The target is a bacterial hydrogenase formation chaperone of the HypC/HybG/HupF family.

Target sequence: MCMAIPSQIRSIDGVNATVECFGVSRVVNLMLLPEPAAVGDYVIVQAGGFAMEKLEPADALEALDYFARVLVEP

Starting nanobody, numbered sequentially along its chain: QVQLQESGGGLVQPGGSLRLSCAASGDYSSIKILGWYRQSPGKQRELVATILSSGKTLHVYSVKGRFTISRENAKNAWYLQMNSLKPEDTGVYYCHAYRDRSAHSWGQGTQVTVSS

In silico complex, binder last:
Amino acid sequence: MCMAIPSQIRSIDGVNATVECFGVSRVVNLMLLPEPAAVGDYVIVQAGGFAMEKLEPADALEALDYFARVLVEP
Amino acid sequence: QVQLQESGGGLVQPGGSLRLSCAASGDYSSIKILGWYRQSPGKQRELVATILSSGKTLHVYSVKGRFTISRENAKNAWYLQMNSLKPEDTGVYYCHAYRDRSAHSWGQGTQVTVSS
């Protein structure tokens, strides 16, 4: 559902993180990120549940506002 | 408001390439975001790629490395370069332009068919 849509990290436990996208939480694996992750960061998750890159907050928020309009709201 | 026209679709063999274009006309001066979407028969329209106002691009994993979204401001045009095409890429491709919540528009769609 949320592939290529930013998800926000809500908690981290070892190599795993709980992320949220449009109110839906899921557990993703952080091992493929090229840089350290922290709670509050925005990430792009691939199929298979791996976070692949971090996004700057401004880009993530713009993307989320856009996708809320196009994919969720009529 | 903004009127969009896709072009560049067609029939291509697996492994081939196509370049889709999205041309905008009308009241176009401040489009901030553009997305490419696709729809196969009997399925819902799905996101393919987005280019944000910063120039940052987002691609769904299934097309990452094969498709590239880009923007040419001087021509009021956006592109989707599609390489290494697969049968599962078959569908109608739509561009979507977004300025703000009151100003956004869909194109008419262009058919892409990947078959031997």
């Amino acid at each position: 559902m949320c592939m290529a849509i930013p998800s926000q990290i809500r908690s981290i436990d070892g190599v795993n993180a709980t992320v949220e996208c449009f109110g839906v939480s899921r557990v993703v694996n952080l091992m493929l990120l090229p840089e350290p992750a922290a709670v509050g960061d925005y990430v792009i998750v691939q199929a298979g549940g791996f976070a692949m890159e971090k996004l700057e907050p401004a880009d993530a928020l713009e993307a989320l506002d856009y996708f809320a309009r196009v994919l969720v709201e009529p | 408001q903004v009127q969009l026209q896709e072009s560049g679709g067609g029939l291509v063999q697996p492994g081939g390439s196509l370049r889709l274009s999205c041309a905008a006309s009308g009241d176009y001066s401040s489009i901030k975001i553009l997305g490419w979407y696709r729809q196969s028969p009997g399925k819902q329209r799905e996101l393919v790629a987005t280019i944000l106002s910063s120039g940052k691009t987002l691609h769904v994993y299934s097309v990452k490395g094969r498709f590239t979204i880009s923007r040419e401001n001087a021509k009021n045009a956006w592109y989707l370069q599609m390489n290494s095409l697969k049968p599962e890429d078959t569908g109608v491709y739509y561009c979507h332009a977004y300025r703000d919540r009151s100003a956004h528009s869909w194109g008419q769609g262009t058919q892409v068919t990947v078959s031997s």

Every structure and outcome here comes from computed predictions of the interface, not from measurements of binding.

Trial 1. What does G35Q+S102N do to the nanobody?

Prediction: It ranks far lower than the parent sequence, the best design so far, which stays in place. G35 in CDR1 only grazes target Y66, as S102 in CDR3 grazes target R69. Glutamine may crowd the space that glycine leaves, but the variant has no reliable pose to confirm this.

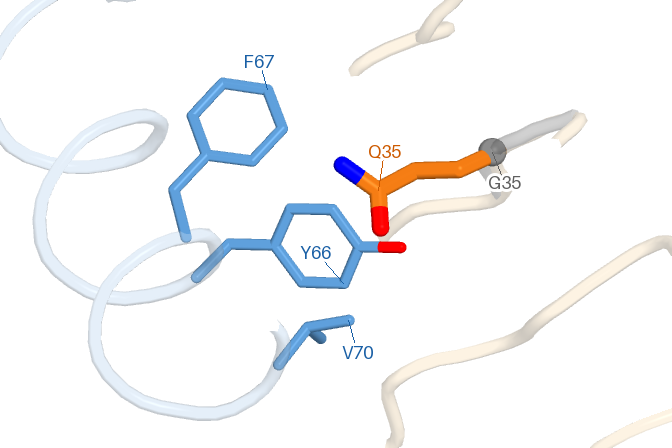
G35Q is overlaid on the parent's pose near target Y66, F67 and V70, with the old side chain gray, the new one orange and target residues blue. The close-ups each come from a single predicted structure, whose polar contacts are dashed; the text counts only contacts that most of the models share.

Trial 2. How does L52D+Y98M fare?

Prediction: Computed binding goes down sharply, and the edits are dropped. L52 in CDR2 rests against target D59 and A63, and Y98 in CDR3 against Y66 and R69, all on one target helix. The model cannot place the variant with confidence. Aspartate could be repelled by target D59, while methionine gives up a broad aromatic face.

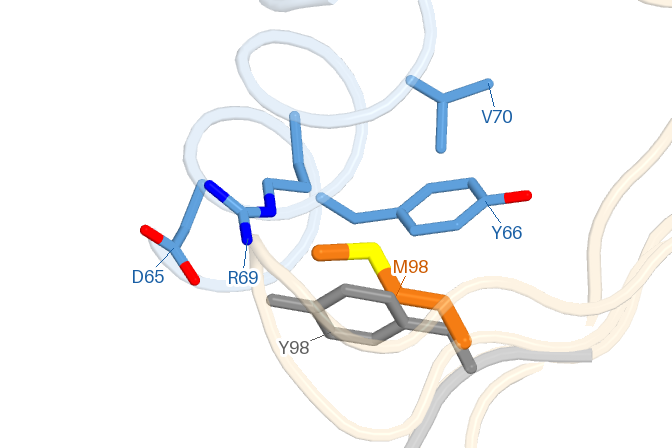
Y98M is overlaid on the parent's pose beside target D65, Y66, R69 and V70.

Trial 3. What happens with S53K+S54H in CDR2?

Prediction: By the model, binding becomes far less likely, so the parent sequence stays. Binder S53 hydrogen-bonds to target E62, and binder S54 to target D59. Lysine might seem suited to this acidic patch, yet no dependable pose emerges. Perhaps the geometry of the serine bonds matters more than charge alone.

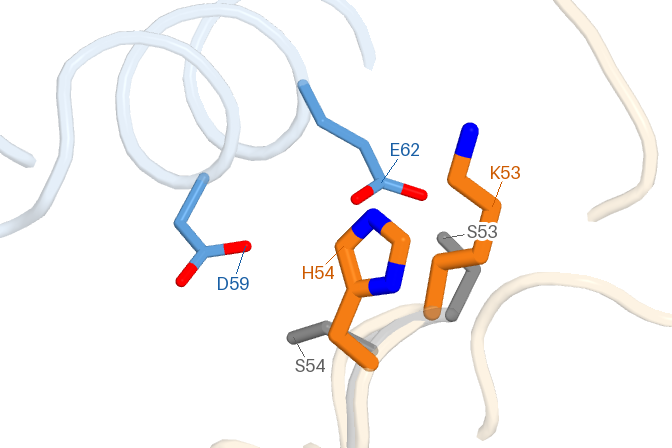
S53K+S54H is shown with target D59 and E62.

Trial 4. Where does L52H+Y98I rank?

Prediction: It ranks much lower and is discarded. Histidine puts a polar ring where leucine meets target D59 and A63, and isoleucine is shorter than the tyrosine lying along target Y66 and R69. With the pose uncertain, either edit could be responsible.

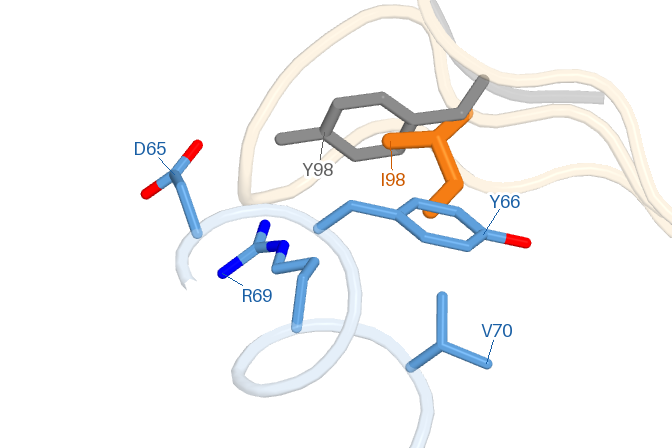
Y98I is overlaid on the parent's pose near target D65, Y66, R69 and V70.

Trial 5. What follows from L52M+R101I?

Prediction: Computed binding goes down, and the parent sequence is retained. M52 still touches target A63 but trades D59 for E62. In CDR3, I101 stays against target R69 and removes a pairing of like charges, but loses arginine's salt bridge to target D65 and the backbone hydrogen bond with R69. Those losses may outweigh the relief.

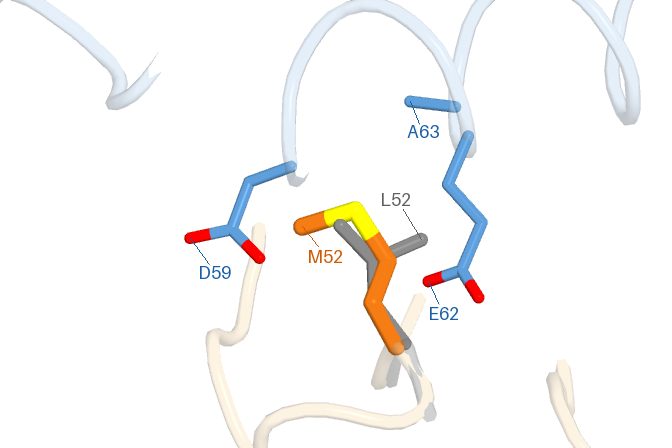
L52M is shown beside target D59, E62 and A63.

Trial 6. How does the model judge T50N+L58F+Y98T?

Prediction: The variant is much less likely to bind, by the model, and is set aside. In the parent's CDR2, T50 meets target Y66 and F67, while L58 lies against I44 and L55 on the target's strands. Extra polarity at 50, extra bulk at 58 or the missing ring at 98 could each hurt, and no trustworthy pose tells them apart.

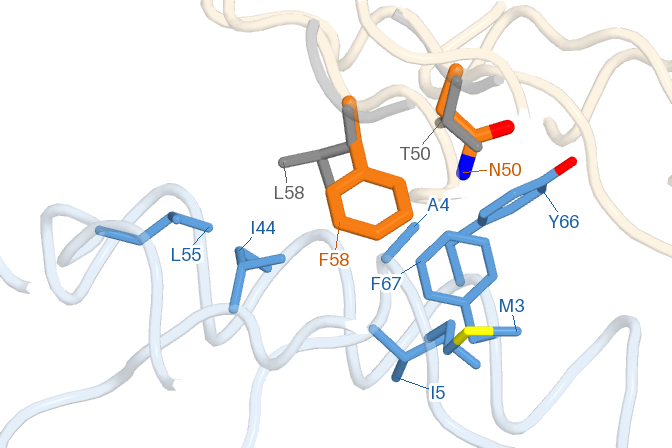
T50N+L58F is overlaid on the parent's pose near target A4, I44, L55, Y66 and F67.

Trial 7. What is the effect of S53A+Y98H?

Prediction: Computed binding goes down steeply, and neither edit is kept. Alanine lacks the hydroxyl that S53 offers target E62. Histidine keeps a ring for target Y66 and R69, but a smaller, more polar one. These explanations are tentative because the pose is unresolved.

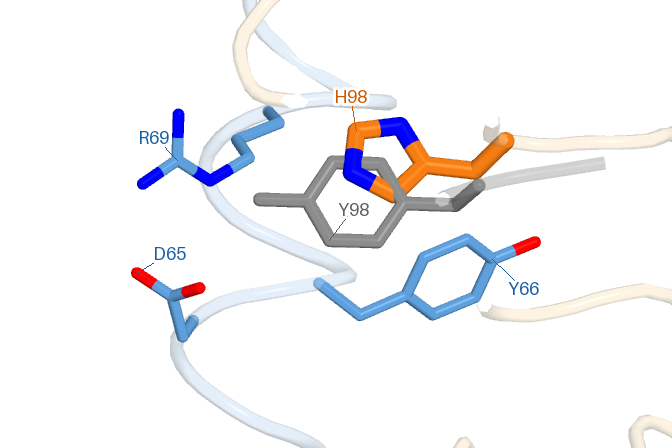
Y98H is shown with target D65, Y66 and R69.

Trial 8. What comes of T50L+H59N?

Prediction: It ranks about level with the parent sequence, which remains. L50 touches target Y66 and F67 just as threonine does, and N59 gives up histidine's faint contact with target A4. In the framework, Y37 loses target V70 and V60 loses target A4. The larger hydrophobic side chain finds no new partner, which may be why nothing is gained.

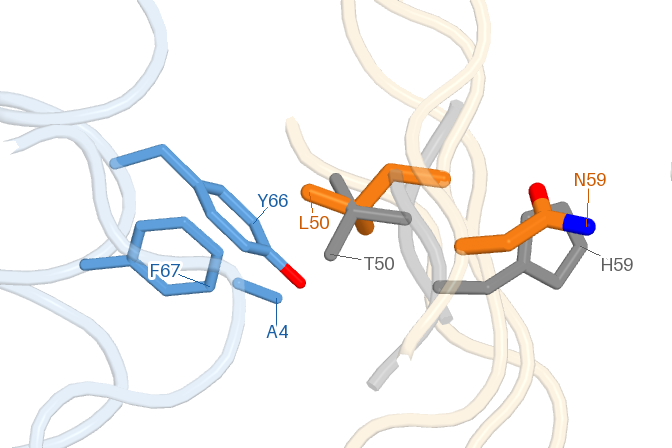
T50L+H59N is shown near target A4, Y66 and F67.

Trial 9. How does L52A+S54R compare?

Prediction: It ranks far lower and is not carried forward. Alanine removes most of the side chain covering target D59 and A63. Arginine replaces a hydrogen-bond partner of D59 and could in principle pair with that acid. The model settles on no firm pose, and the joint result cannot judge either edit alone.

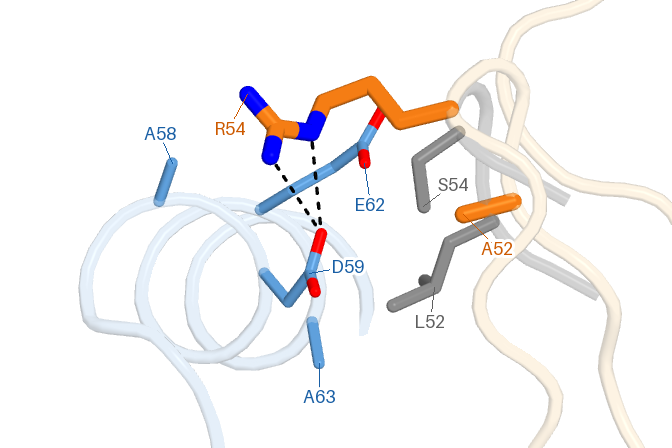
L52A+S54R is shown with target A58, D59, E62 and A63.

Trial 10. What does I33Y+S54T bring?

Prediction: Computed binding goes down a long way, so the parent sequence stands. I33 in CDR1 nestles against target E62 and Y66. Y33 keeps the Y66 contact and hydrogen-bonds to target E62 and D65, while T54 keeps the bond to target D59 and also touches E62. However, the pose shifts. Binder K32 gains a salt bridge to target D65 but nears the positive R69, and hydrophobic contacts with target L55, F67 and V70 are lost. The new bonds seem to come at the expense of overall fit.

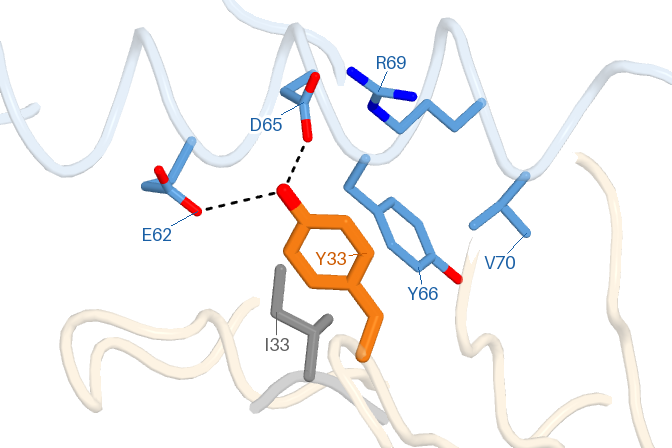
I33Y is shown among target E62, D65, Y66, R69 and V70.

Trial 11. Where does L52Q+S53D+Y98N land?

Prediction: By the model it is far less likely to bind, and it is dropped. Polar amides replace the leucine and tyrosine that lie along the target helix, and aspartate brings negative charge toward target E62. Weaker packing and repulsion are plausible, though there is no credible pose to inspect.

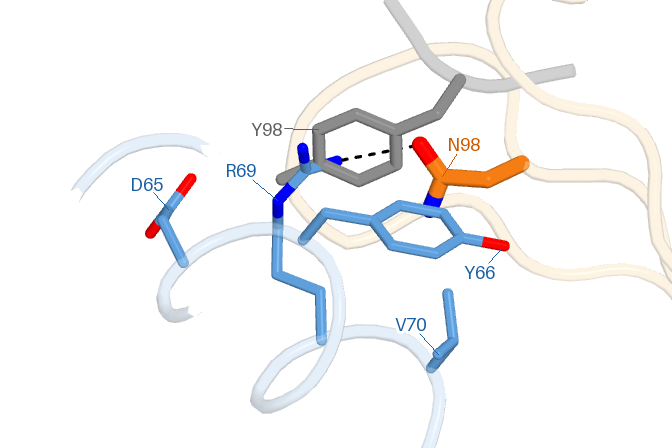
Y98N is shown near target D65, Y66, R69 and V70.

Trial 12. What happens with G35A+T50S+L58M?

Prediction: The variant ranks lower, leaving the parent sequence unchanged. A35 only brushes target Y66, and M58 keeps leucine's contacts with target I44 and L55. S50, lacking threonine's methyl group, no longer reaches target Y66 or F67. Binder Y37 settles against Y66, but binder R101 loses its salt bridge to target D65. The lost contacts may explain the decline.

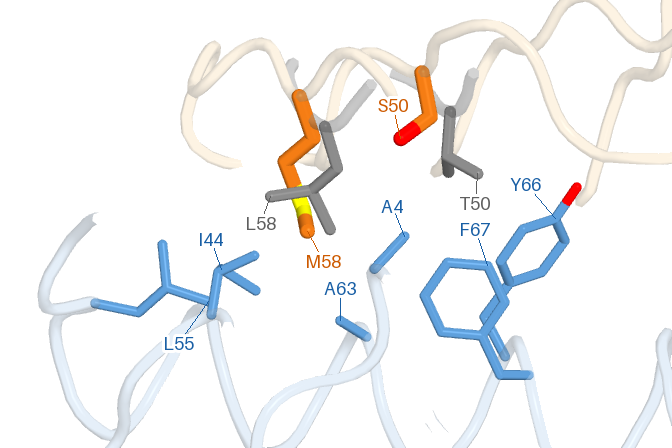
T50S+L58M is shown with target I44, L55, Y66 and F67.

Trial 13. How does I33V+G35A+K56R fare?

Prediction: Computed binding goes up, and this becomes the parent sequence. The smaller V33 preserves contact with target E62 and Y66, and A35 now sits against that tyrosine. In CDR2, R56 keeps lysine's salt bridge to target E53 and its contacts with L55 and D59, adding a hydrogen bond to the backbone of target K54. Binder T50 loses Y66, and binder W106 loses target V70. A snugger fit at 35 and arginine's broader bonding group may both contribute.

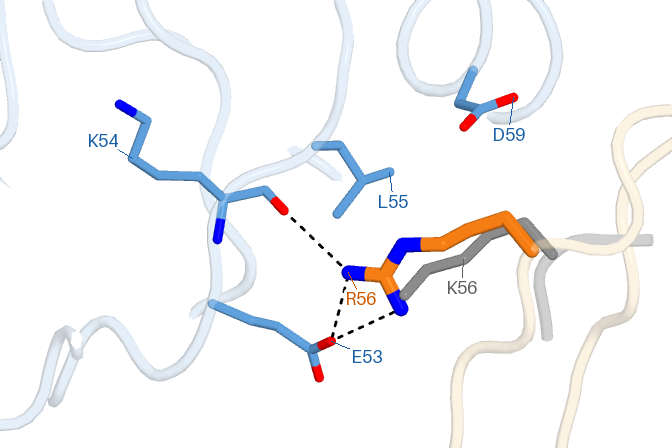
K56R is shown beside target E53, K54, L55 and D59.

Trial 14. What does L58I+H104L do?

Prediction: It ranks higher and takes over as the parent sequence. I58 retains target I44 and L55 and also reaches A4, suggesting that isoleucine's branching suits this hydrophobic patch. Neither histidine nor leucine at 104 in CDR3 makes steady target contact here. Binder Y37 loses target V70 and Y98 loses a hydrogen bond to target D65, so the contacts only partly explain the gain.

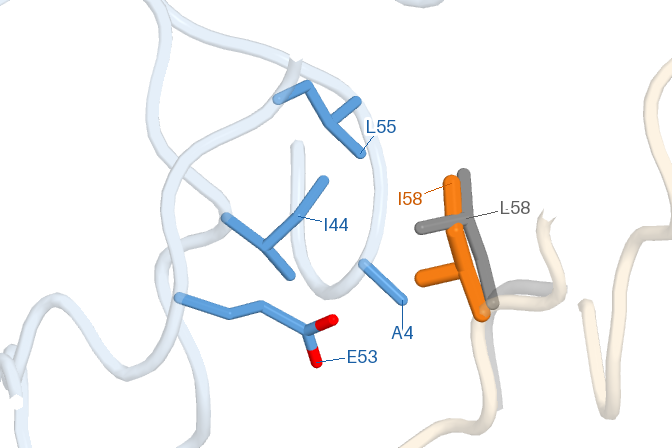
L58I is shown with target A4, I44, E53 and L55.

Trial 15. What is the result of S54R+R99L?

Prediction: Binding is more likely, by the model, and both edits join the parent sequence. Binder R54 turns serine's hydrogen bond with target D59 into a salt bridge. Position 99 in CDR3 has no steady contact before or after, but nearby Y98 now touches and hydrogen-bonds to target D65, and S102 makes a backbone hydrogen bond with target R69. Binder L47 loses target A4, and T50 loses target F67. Since S54R also appears in trial 9, that decline may owe more to L52A, although the parents differ.

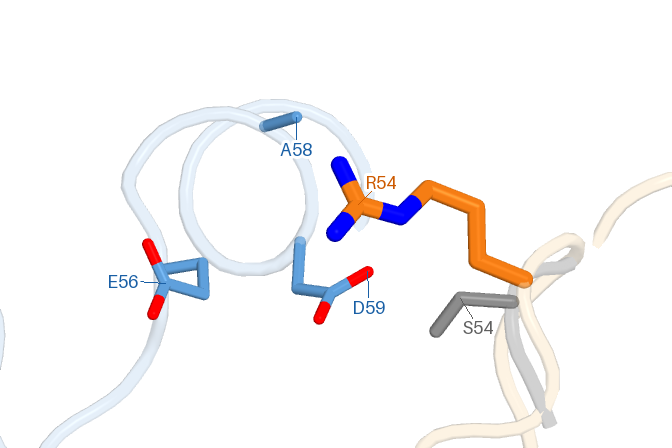
S54R is shown near target E56, A58 and D59.

Trial 16. How does R54S+R56K+L104Q rank?

Prediction: It ranks lower, and the parent sequence is kept. The salt bridge to target D59 reverts to a hydrogen bond, and K56 keeps target E53 but loses the K54 backbone. L104 by now lies against target Y66, R69 and E73, whereas glutamine reaches only E73. Binder T50 regains target F67, but Y98 lets go of target D65 and S102 loses its bond to R69. The cost is probably shared among the edits.

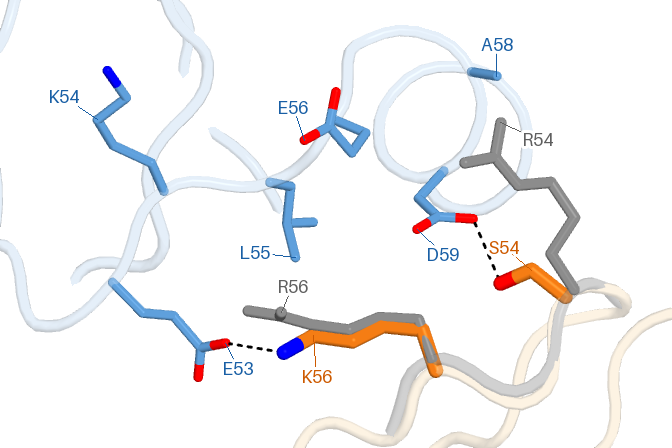
R54S+R56K is shown with target E53, K54, L55 and D59.

Trial 17. What follows from L52E+I58V?

Prediction: Computed binding goes down sharply, and the edits are discarded. Glutamate brings negative charge to leucine's place beside target D59 and A63, while valine shortens the side chain touching target A4 and I44. Repulsion and looser packing are possible causes, but the pose is too uncertain to tell.

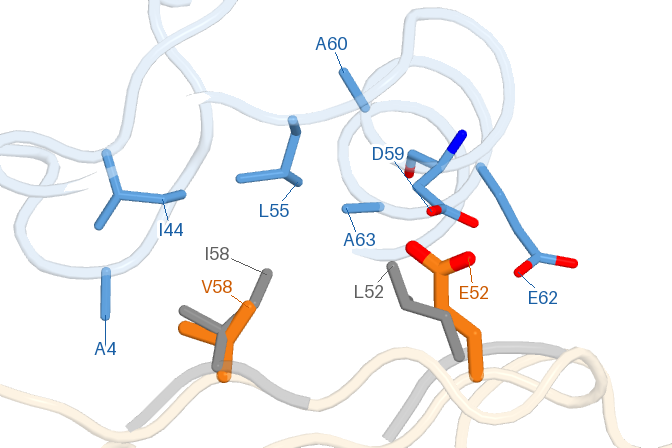
L52E+I58V is overlaid on the parent's pose near target A4, I44, D59, E62 and A63.

The best design overall comes from trial 15 and carries I33V+G35A+S54R+K56R+L58I+R99L+H104L. It ranks far higher than the starting nanobody, and its predicted interface is confident.

Final sequence: QVQLQESGGGLVQPGGSLRLSCAASGDYSSIKVLAWYRQSPGKQRELVATILSRGRTIHVYSVKGRFTISRENAKNAWYLQMNSLKPEDTGVYYCHAYLDRSALSWGQGTQVTVSS

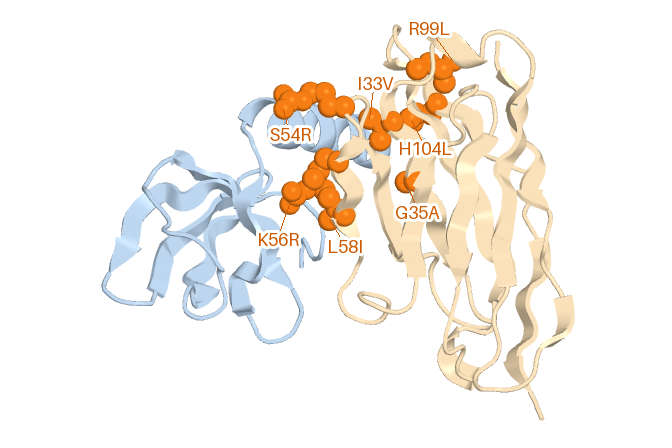
The final complex shows the target in pale blue and the binder in pale orange, with side chains that differ from the start as orange spheres.

What does this target want from a binder? The predictions favor a close fit around target Y66: small hydrophobic side chains at binder 33 and 35, hydrogen bonds from Y37 and H96, and Y98 and L104 spanning Y66 and R69. Framework L47 covers neighboring target F67.

On the acidic side, they favor arginine at binder 54 for target D59, arginine at 56 alongside K64 for target E53, and serine at 53 for target E62. Hydrophobic contact comes from L52 at target A63 and I58 at target A4 and I44.

The predictions argue against replacing L52, S53 or Y98, placing acids near target D59 and E62, or adding bulk at 33 and 35. Every trial combines edits, so these preferences are inferences from patterns rather than isolated effects.